# A minibinder against a Nectriaceae lectin

A tryptophan on a β-strand marks this site on a lectin from the fungal family Nectriaceae. The structures and outcomes here are computed predictions, and none comes from an assay.

Target: MHASTVFAAAIALAHAAIAAPATTPKEPREIIQTWPEPIEAQTPADGSIQKRFAGGWCGIHVHGHKKTDTSVRSGWIKILDASGYLVFENAEIWQDSGSIIIEAQAGGMPEKMYATIFPSGDPNKGSIAEFRYGEKAWRSGESHSEYLEGDLLICKVGYWNDGPGLVSGYKEIDLDCGFSC

Starting minibinder, 73 residues: MKKKKYNYSKKSYIKAILFLIDYLKDELEDDPDAKEVFKRMDEIRDNIFKMSKDELDDAFTWLVDEVKKVLSQ

Structure prediction before any mutation:
């Protein structure tokens, strides 16, 4: 079952309100964004079972996990086309070292997505992920992405948190990026 | 008309605009000089489903420029 981020989004609003006191360091913010649930493919009138890819403003969501006392980590991605339709989701990949590398081209995507997740970042800051889609390349910084070209490529980056689980020693992180497709 | 047109569908514009508004609200939350930006974002959000494609393109272009200002700080 894919974990829902809805509860984390509600917590983020409460934290932002409480953090209003003047502090120099920026308070960590929780991700409030929820992606729409995927729309199940409909059978077109011509008998095809495959929906055409919608270009425009696409989304990519990255979910990562790590154990706090080992190097064991995981990650997976979701890619949404411009209509909000889910065109790719990989199975969660667990490994005990190194960066998590995901290649995705499905659902009629005109380019291949390369995503590299670096879960060993500073635990008090966001994880670093790198993306390439066609000629576009970007990375999530500690709290936001950088422009690499004339198009806007932007990420909302969360922080490592305990998630909805009750089991200690486990952290998860989410980030959401928008990109022109 | 503006120099850069993205030519997205209305659905795609709305999705992109709402994403950028959410991003800017988080980034500008404590900025006392951002009152006019919040006001315009609220006006866009309140009218977003009644906007033409040209109006959506204008709103998205403005939001992109505001995000670029934030990223250059």
């Amino acid at each position: 079952m894919h974990a829902s981020t809805v509860f984390a989004a509600a917590i983020a609003l409460a934290h932002a309100a409480i953090a209003a006191p003047a502090t120099t360091p920026k308070e960590p913010r929780e991700i409030i964004q929820t992606w729409p649930e995927p729309i199940e493919a409909q059978t077109p009138a011509d008998g095809s079972i495959q929906k055409r890819f919608a270009g425009g403003w696409c989304g990519i969501h990255v979910h990562g996990h790590k154990k706090t006392d080992t190097s064991v980590r995981s990650g997976w991605i979701k890619i949404l086309d411009a209509s909000g339709y889910l065109v790719f989701e990989n199975a969660e990949i667990w490994q005990d070292s190194g960066s998590i590398i995901i290649e995705a081209q499905a659902g009629g995507m005109p380019e291949k997505m390369y995503a590299t997740i670096f879960p060993s970042g500073d635990p008090n800051k966001g994880s670093i992920a790198e993306f390439r889609y066609g000629e576009k390349a970007w990375r999530s910084g500690e709290s936001h992405s950088e422009y690499l070209e004339g198009d806007l490529l932007i990420c909302k980056v969360g922080y490592w948190n305990d998630g909805p689980g009750l089991v200690s020693g486990y952290k998860e992180i989410d980030l959401d990026c928008g990109f022109s497709c | 008309m503006k120099k850069k047109k993205y030519n997205y569908s209305k659905k795609s514009y709305i999705k992109a605009i709402l994403f950028l508004i959410d991003y800017l609200k988080d980034e500008l939350e404590d900025d006392p000089d951002a009152k006019e930006v919040f006001k315009r974002m609220d006006e866009i959000r309140d009218n977003i489903f009644k906007m033409s494609k040209d109006e959506l393109d204008d709103a998205f272009t403005w939001l992109v420029d505001e995000v670029k200002k934030v990223l250059s700080q």

That tryptophan is the lectin's W57, and the binder meets it and its surroundings mainly with helices 1 and 3. Each round mutates the incumbent, the best design so far.

## Round 1: D22->W

The binder's D22, on helix 1, forms a salt bridge with lectin K156. D22->W leaves predicted binding about the same, so the incumbent stays. The indole packs on K156, as binder D26 now does too, perhaps offsetting the lost charge pair.

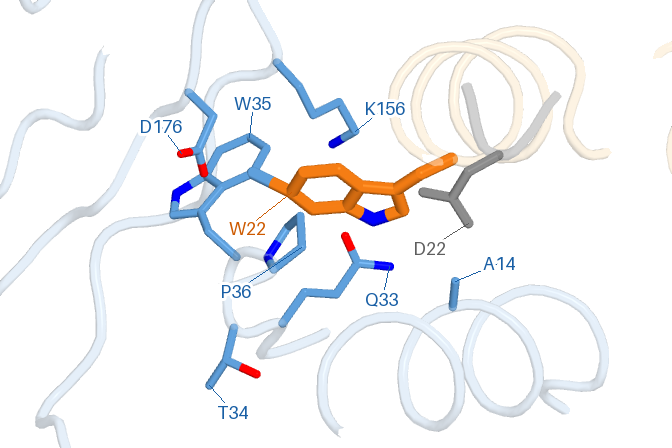
D22->W near lectin W35, K156 and D176, with the old side chain gray, the new one orange and the target blue. Here and below, any dashes link polar atoms that lie close in one sampled model; the text follows the consensus of the predictions, so the two can differ.

## Round 2: A16->G

A16, on binder helix 1, packs against lectin W57. The A16->G variant is predicted to bind more strongly and becomes the incumbent. Glycine only grazes W57, and the pose shifts, costing the binder's K15 and F19 their packing on lectin G84 and W35, respectively. Removing the methyl may let the helix settle better, though the contacts alone don't explain the gain.

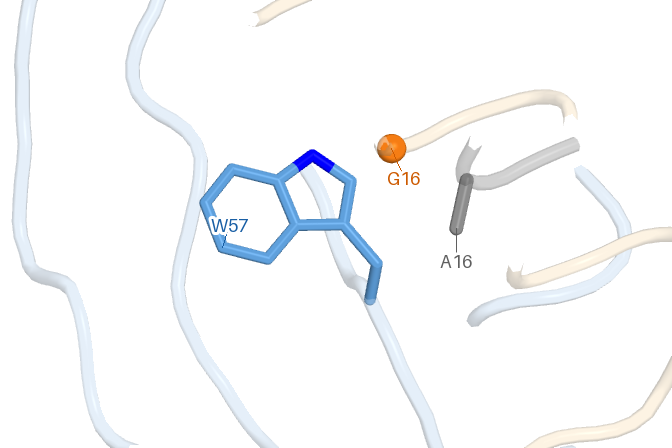
A16->G beside lectin W57.

## Round 3: Y8->S

Y8, in the loop before binder helix 1, lies on lectin G56 and W57 and hydrogen-bonds to S180. The Y8->S variant's computed affinity sinks far below the incumbent's. No reliable pose emerges. Serine keeps a hydroxyl, so the missing ring is the likely cause.

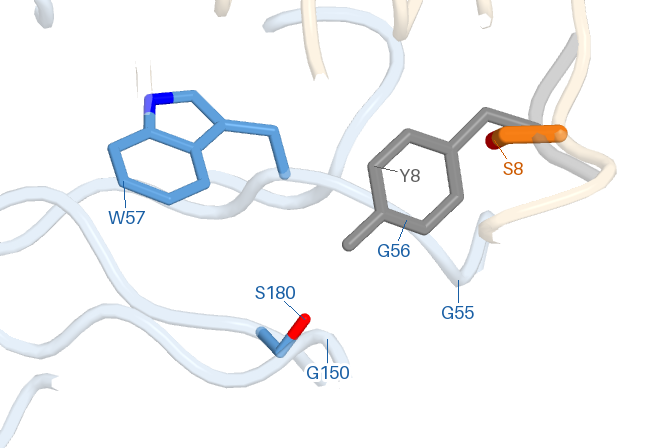
Y8->S laid onto the earlier pose, near lectin G56, W57 and S180.

## Round 4: Y8->W

The same tyrosine, with its ring on lectin G56 and W57, now becomes tryptophan. The Y8->W variant is predicted to perform better than the incumbent and replaces it. W8 keeps that packing and leans on S180 without the hydrogen bond, while binder L71 leaves lectin S143. A broader ring plausibly suits the backbone that a glycine leaves exposed.

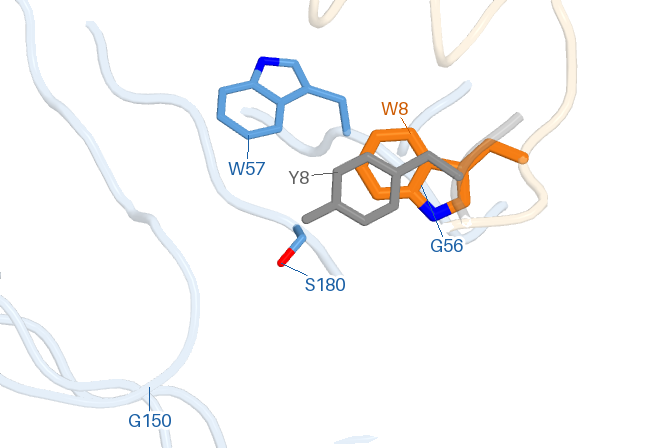
Y8->W near lectin G56, W57 and S180.

## Round 5: G16->S and V64->L

The binder's G16 skims lectin W57, and its V64, on helix 3, rests on lectin L152. Together, G16->S and V64->L make predicted binding much weaker, and the complex has no convincing pose. Serine may crowd W57, consistent with glycine's edge over alanine, but I can't separate the two mutations.

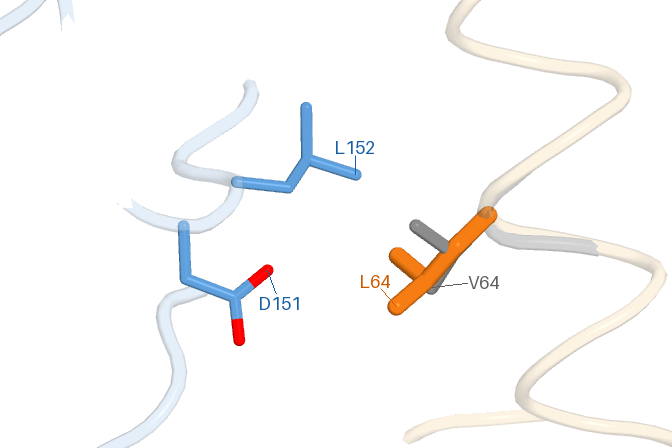
V64->L laid onto the earlier pose, near lectin D151 and L152.

## Round 6: K15->V

K15, on binder helix 1, hydrogen-bonds to the backbone of lectin W57 and D81. The K15->V variant is expected to bind far less strongly. Valine trades those bonds for packing on lectin W35 and P36, while binder K11 and K68 gain contacts with lectin S83 and Y147, respectively. Its β-branched shape may sit poorly in this helix.

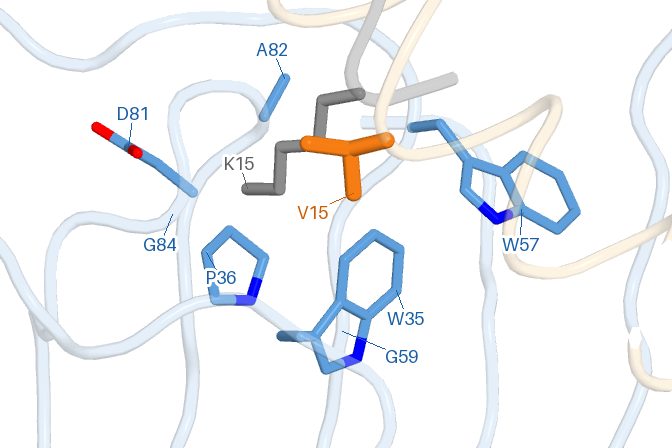
K15->V near lectin W35, P36, W57 and D81.

## Round 7: F19->V

F19, on binder helix 1, nestles among lectin W35, W57, I154, K156, D176 and C177. The F19->V variant's modelled affinity falls far below the incumbent's. The model finds no dependable placement, and I suspect valine can't span this largely hydrophobic pocket.

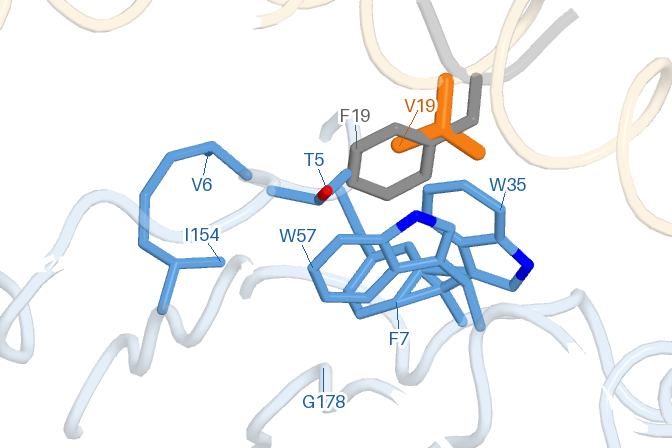
F19->V with lectin W35, W57, I154 and G178.

## Round 8: K15->A

Alanine now replaces binder K15, the lysine bonded to the lectin backbone at W57 and D81. The K15->A variant is predicted to perform on par with the incumbent, which stays. Alanine hardly reaches W57. The hydrogen bonds therefore look dispensable, which points to valine's shape as the trouble in round 6.

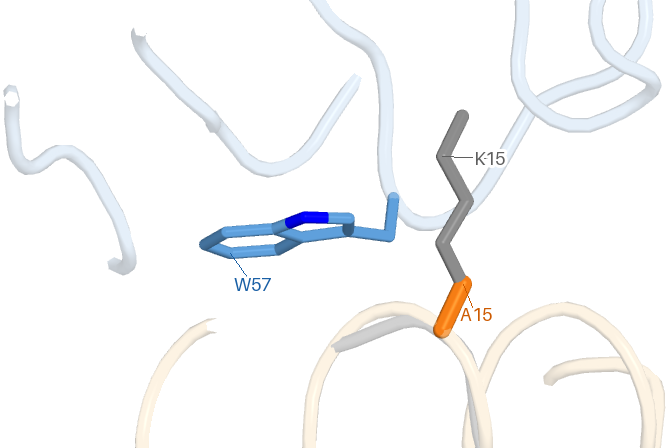
K15->A beside lectin W57, with the old binder laid onto the new pose.

## Round 9: V64->Y

The binder's V64, which sits against lectin L152, is mutated alone. V64->Y makes no real difference to predicted binding and isn't kept. Tyrosine packs on the same leucine, suggesting room for bulk here but no reward for it.

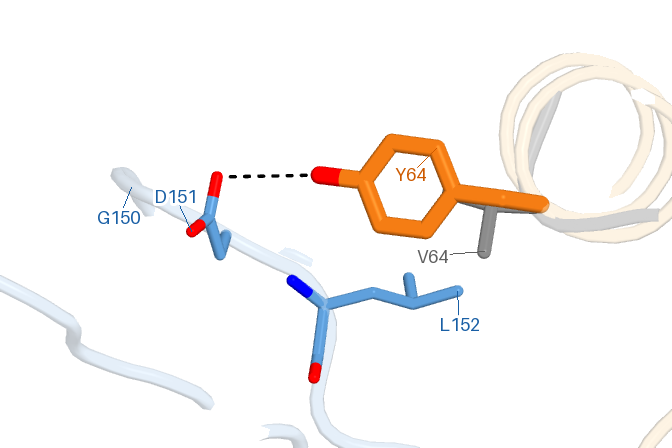
V64->Y near lectin G150, D151 and L152, with the old binder laid onto the new pose.

## Round 10: F19->A

Binder F19 fills the pocket lined by lectin W35, W57 and I154. The F19->A variant is predicted to bind less strongly. Alanine touches only W57, and the pose shifts: binder L20 picks up lectin I154 as V67 and L71 lose it, and binder Y6 hydrogen-bonds to lectin D151. This rearrangement may partly make up for the ring, which could be why alanine costs less than valine.

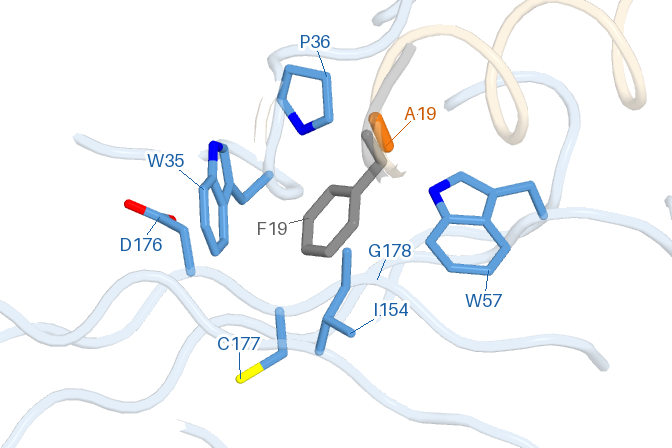
F19->A near lectin W35, W57, I154 and C177.

## Round 11: W8->E and K11->E

The binder's W8 covers lectin G56, W57 and S180, while its K11, on helix 1, has no persistent partner. With W8->E and K11->E, computed affinity drops far below the incumbent's. No pose is trustworthy. Losing the ring could suffice, as round 3 suggests, but the added negative charge may also contribute.

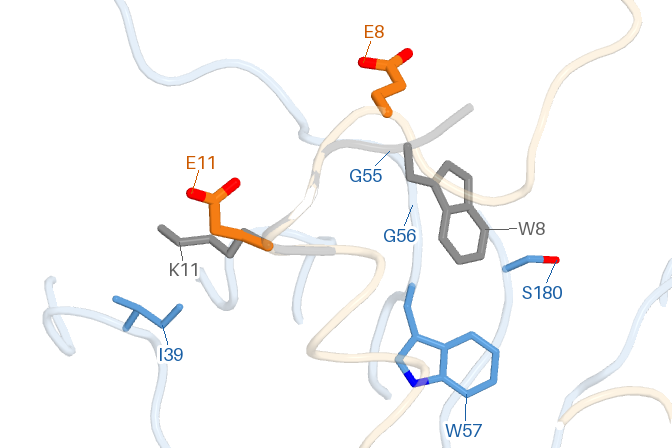
W8->E and K11->E laid onto the earlier pose, near lectin G56, W57 and S180.

## Round 12: V70->F

V70, on binder helix 3, makes no lasting contact with the lectin. The V70->F variant is predicted to outperform the incumbent and takes over. Phenylalanine makes none either, but binder K68 gains a hydrogen bond to the lectin's G150 backbone, and binder L71 lets go of lectin I154. The effect looks indirect, perhaps through the seating of helix 3.

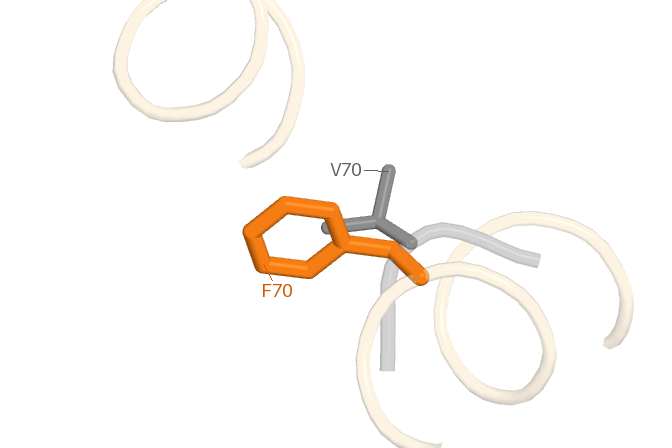
V70->F, with no lectin residue close enough to draw.

## Round 13: L71->I

L71, near the end of binder helix 3, touches lectin S143. L71->I makes predicted binding weaker. The pose moves, and isoleucine packs on lectin E146, Y147 and I154. Those contacts don't explain the loss, though β-branching may again be awkward in a helix.

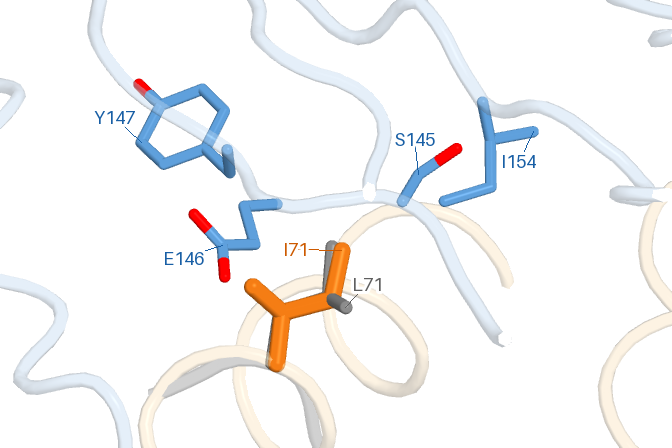
L71->I near lectin E146, Y147 and I154, with the old binder laid onto the new pose.

## Round 14: K15->L and T61->N

The binder's K15 now packs on lectin W57, while its T61, on helix 3, has no steady partner. The variant with K15->L and T61->N is expected to bind more strongly, and both are carried forward. L15 packs on lectin W35 and P36, and N61 stays unengaged. Binder K4 gains a salt bridge to lectin D151, while binder F19 loses lectin G178. Leucine may offer valine's hydrophobic contact in a more helix-friendly shape, but neither mutation can be credited alone.

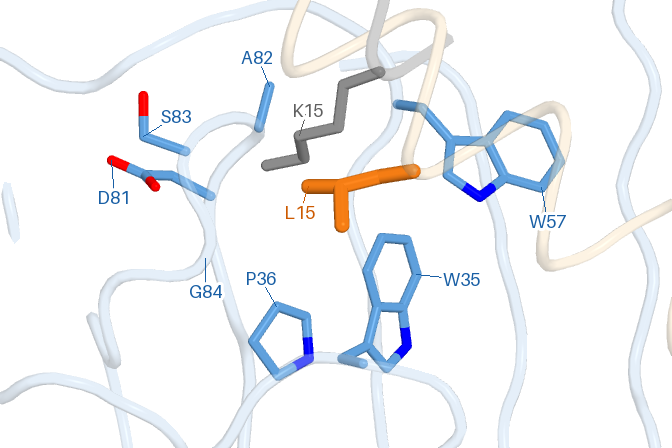
K15->L near lectin W35, P36 and W57.

## Round 15: Y23->K

Y23, on binder helix 1, lies against lectin I154. The Y23->K variant's predicted affinity sinks far below the incumbent's. Lysine packs on I154 and K156 and hydrogen-bonds to the lectin's C155 backbone, but the pose shifts and binder K68 loses lectin L148 and G150. A positive charge beside K156 is presumably a poor exchange for a ring.

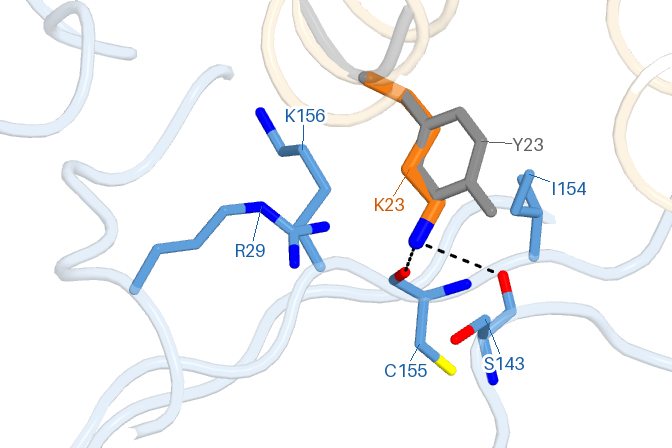
Y23->K near lectin I154, C155 and K156, with the old binder laid onto the new pose.

## Round 16: F19->W

Binder F19 contacts lectin T34, W35, W57, I154, D176 and C177. The F19->W variant is predicted to perform worse than the incumbent. The indole hydrogen-bonds to T34 and reaches K156 but gives up D176. Since smaller residues also fare worse, the pocket seems sized for phenylalanine.

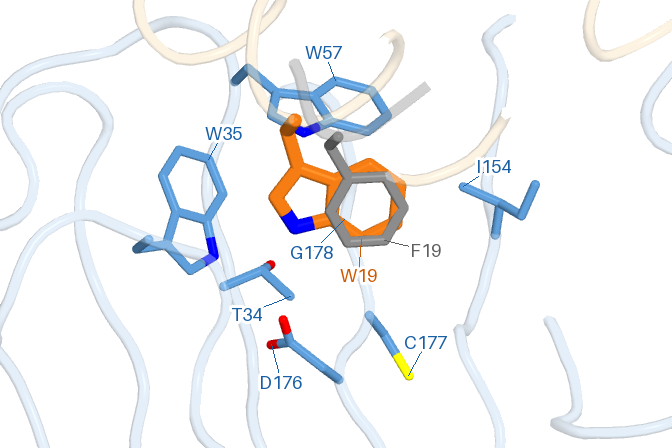
F19->W near lectin T34, W35, W57 and I154.

## What the lectin wants

The best design is the round 14 variant, carrying Y8->W, K15->L, A16->G, T61->N and V70->F. It is predicted to bind far better than the start, with a confidently modelled interface.

Final sequence: MKKKKYNWSKKSYILGILFLIDYLKDELEDDPDAKEVFKRMDEIRDNIFKMSKDELDDAFNWLVDEVKKFLSQ

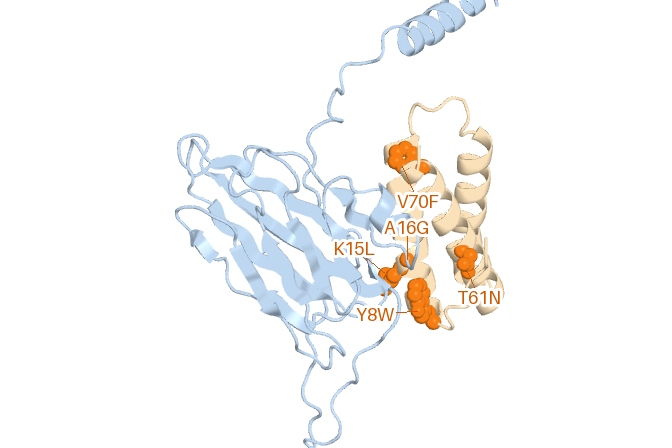
The final complex, with the lectin pale blue, the binder pale orange and side chains that differ from the start as orange spheres.

The predictions favor a binder built around lectin W57, with a broad aromatic at binder position 8, glycine at 16 and phenylalanine at 19. Tyrosine at 23 covers lectin I154, and leucine at 15, favored in combination with N61, reaches lectin W35 and P36. On helix 3, the models take valine or tyrosine at 64, prefer leucine to isoleucine at 71, and reward phenylalanine at 70, apparently indirectly. Salt bridges line the rim, although the one from binder D22 looks replaceable.

The predictions argue against removing the ring at binder position 8, resizing 19, or placing valine at 15 or lysine at 23. Extra contacts alone are no guide, since several variants gain them and still lose predicted affinity.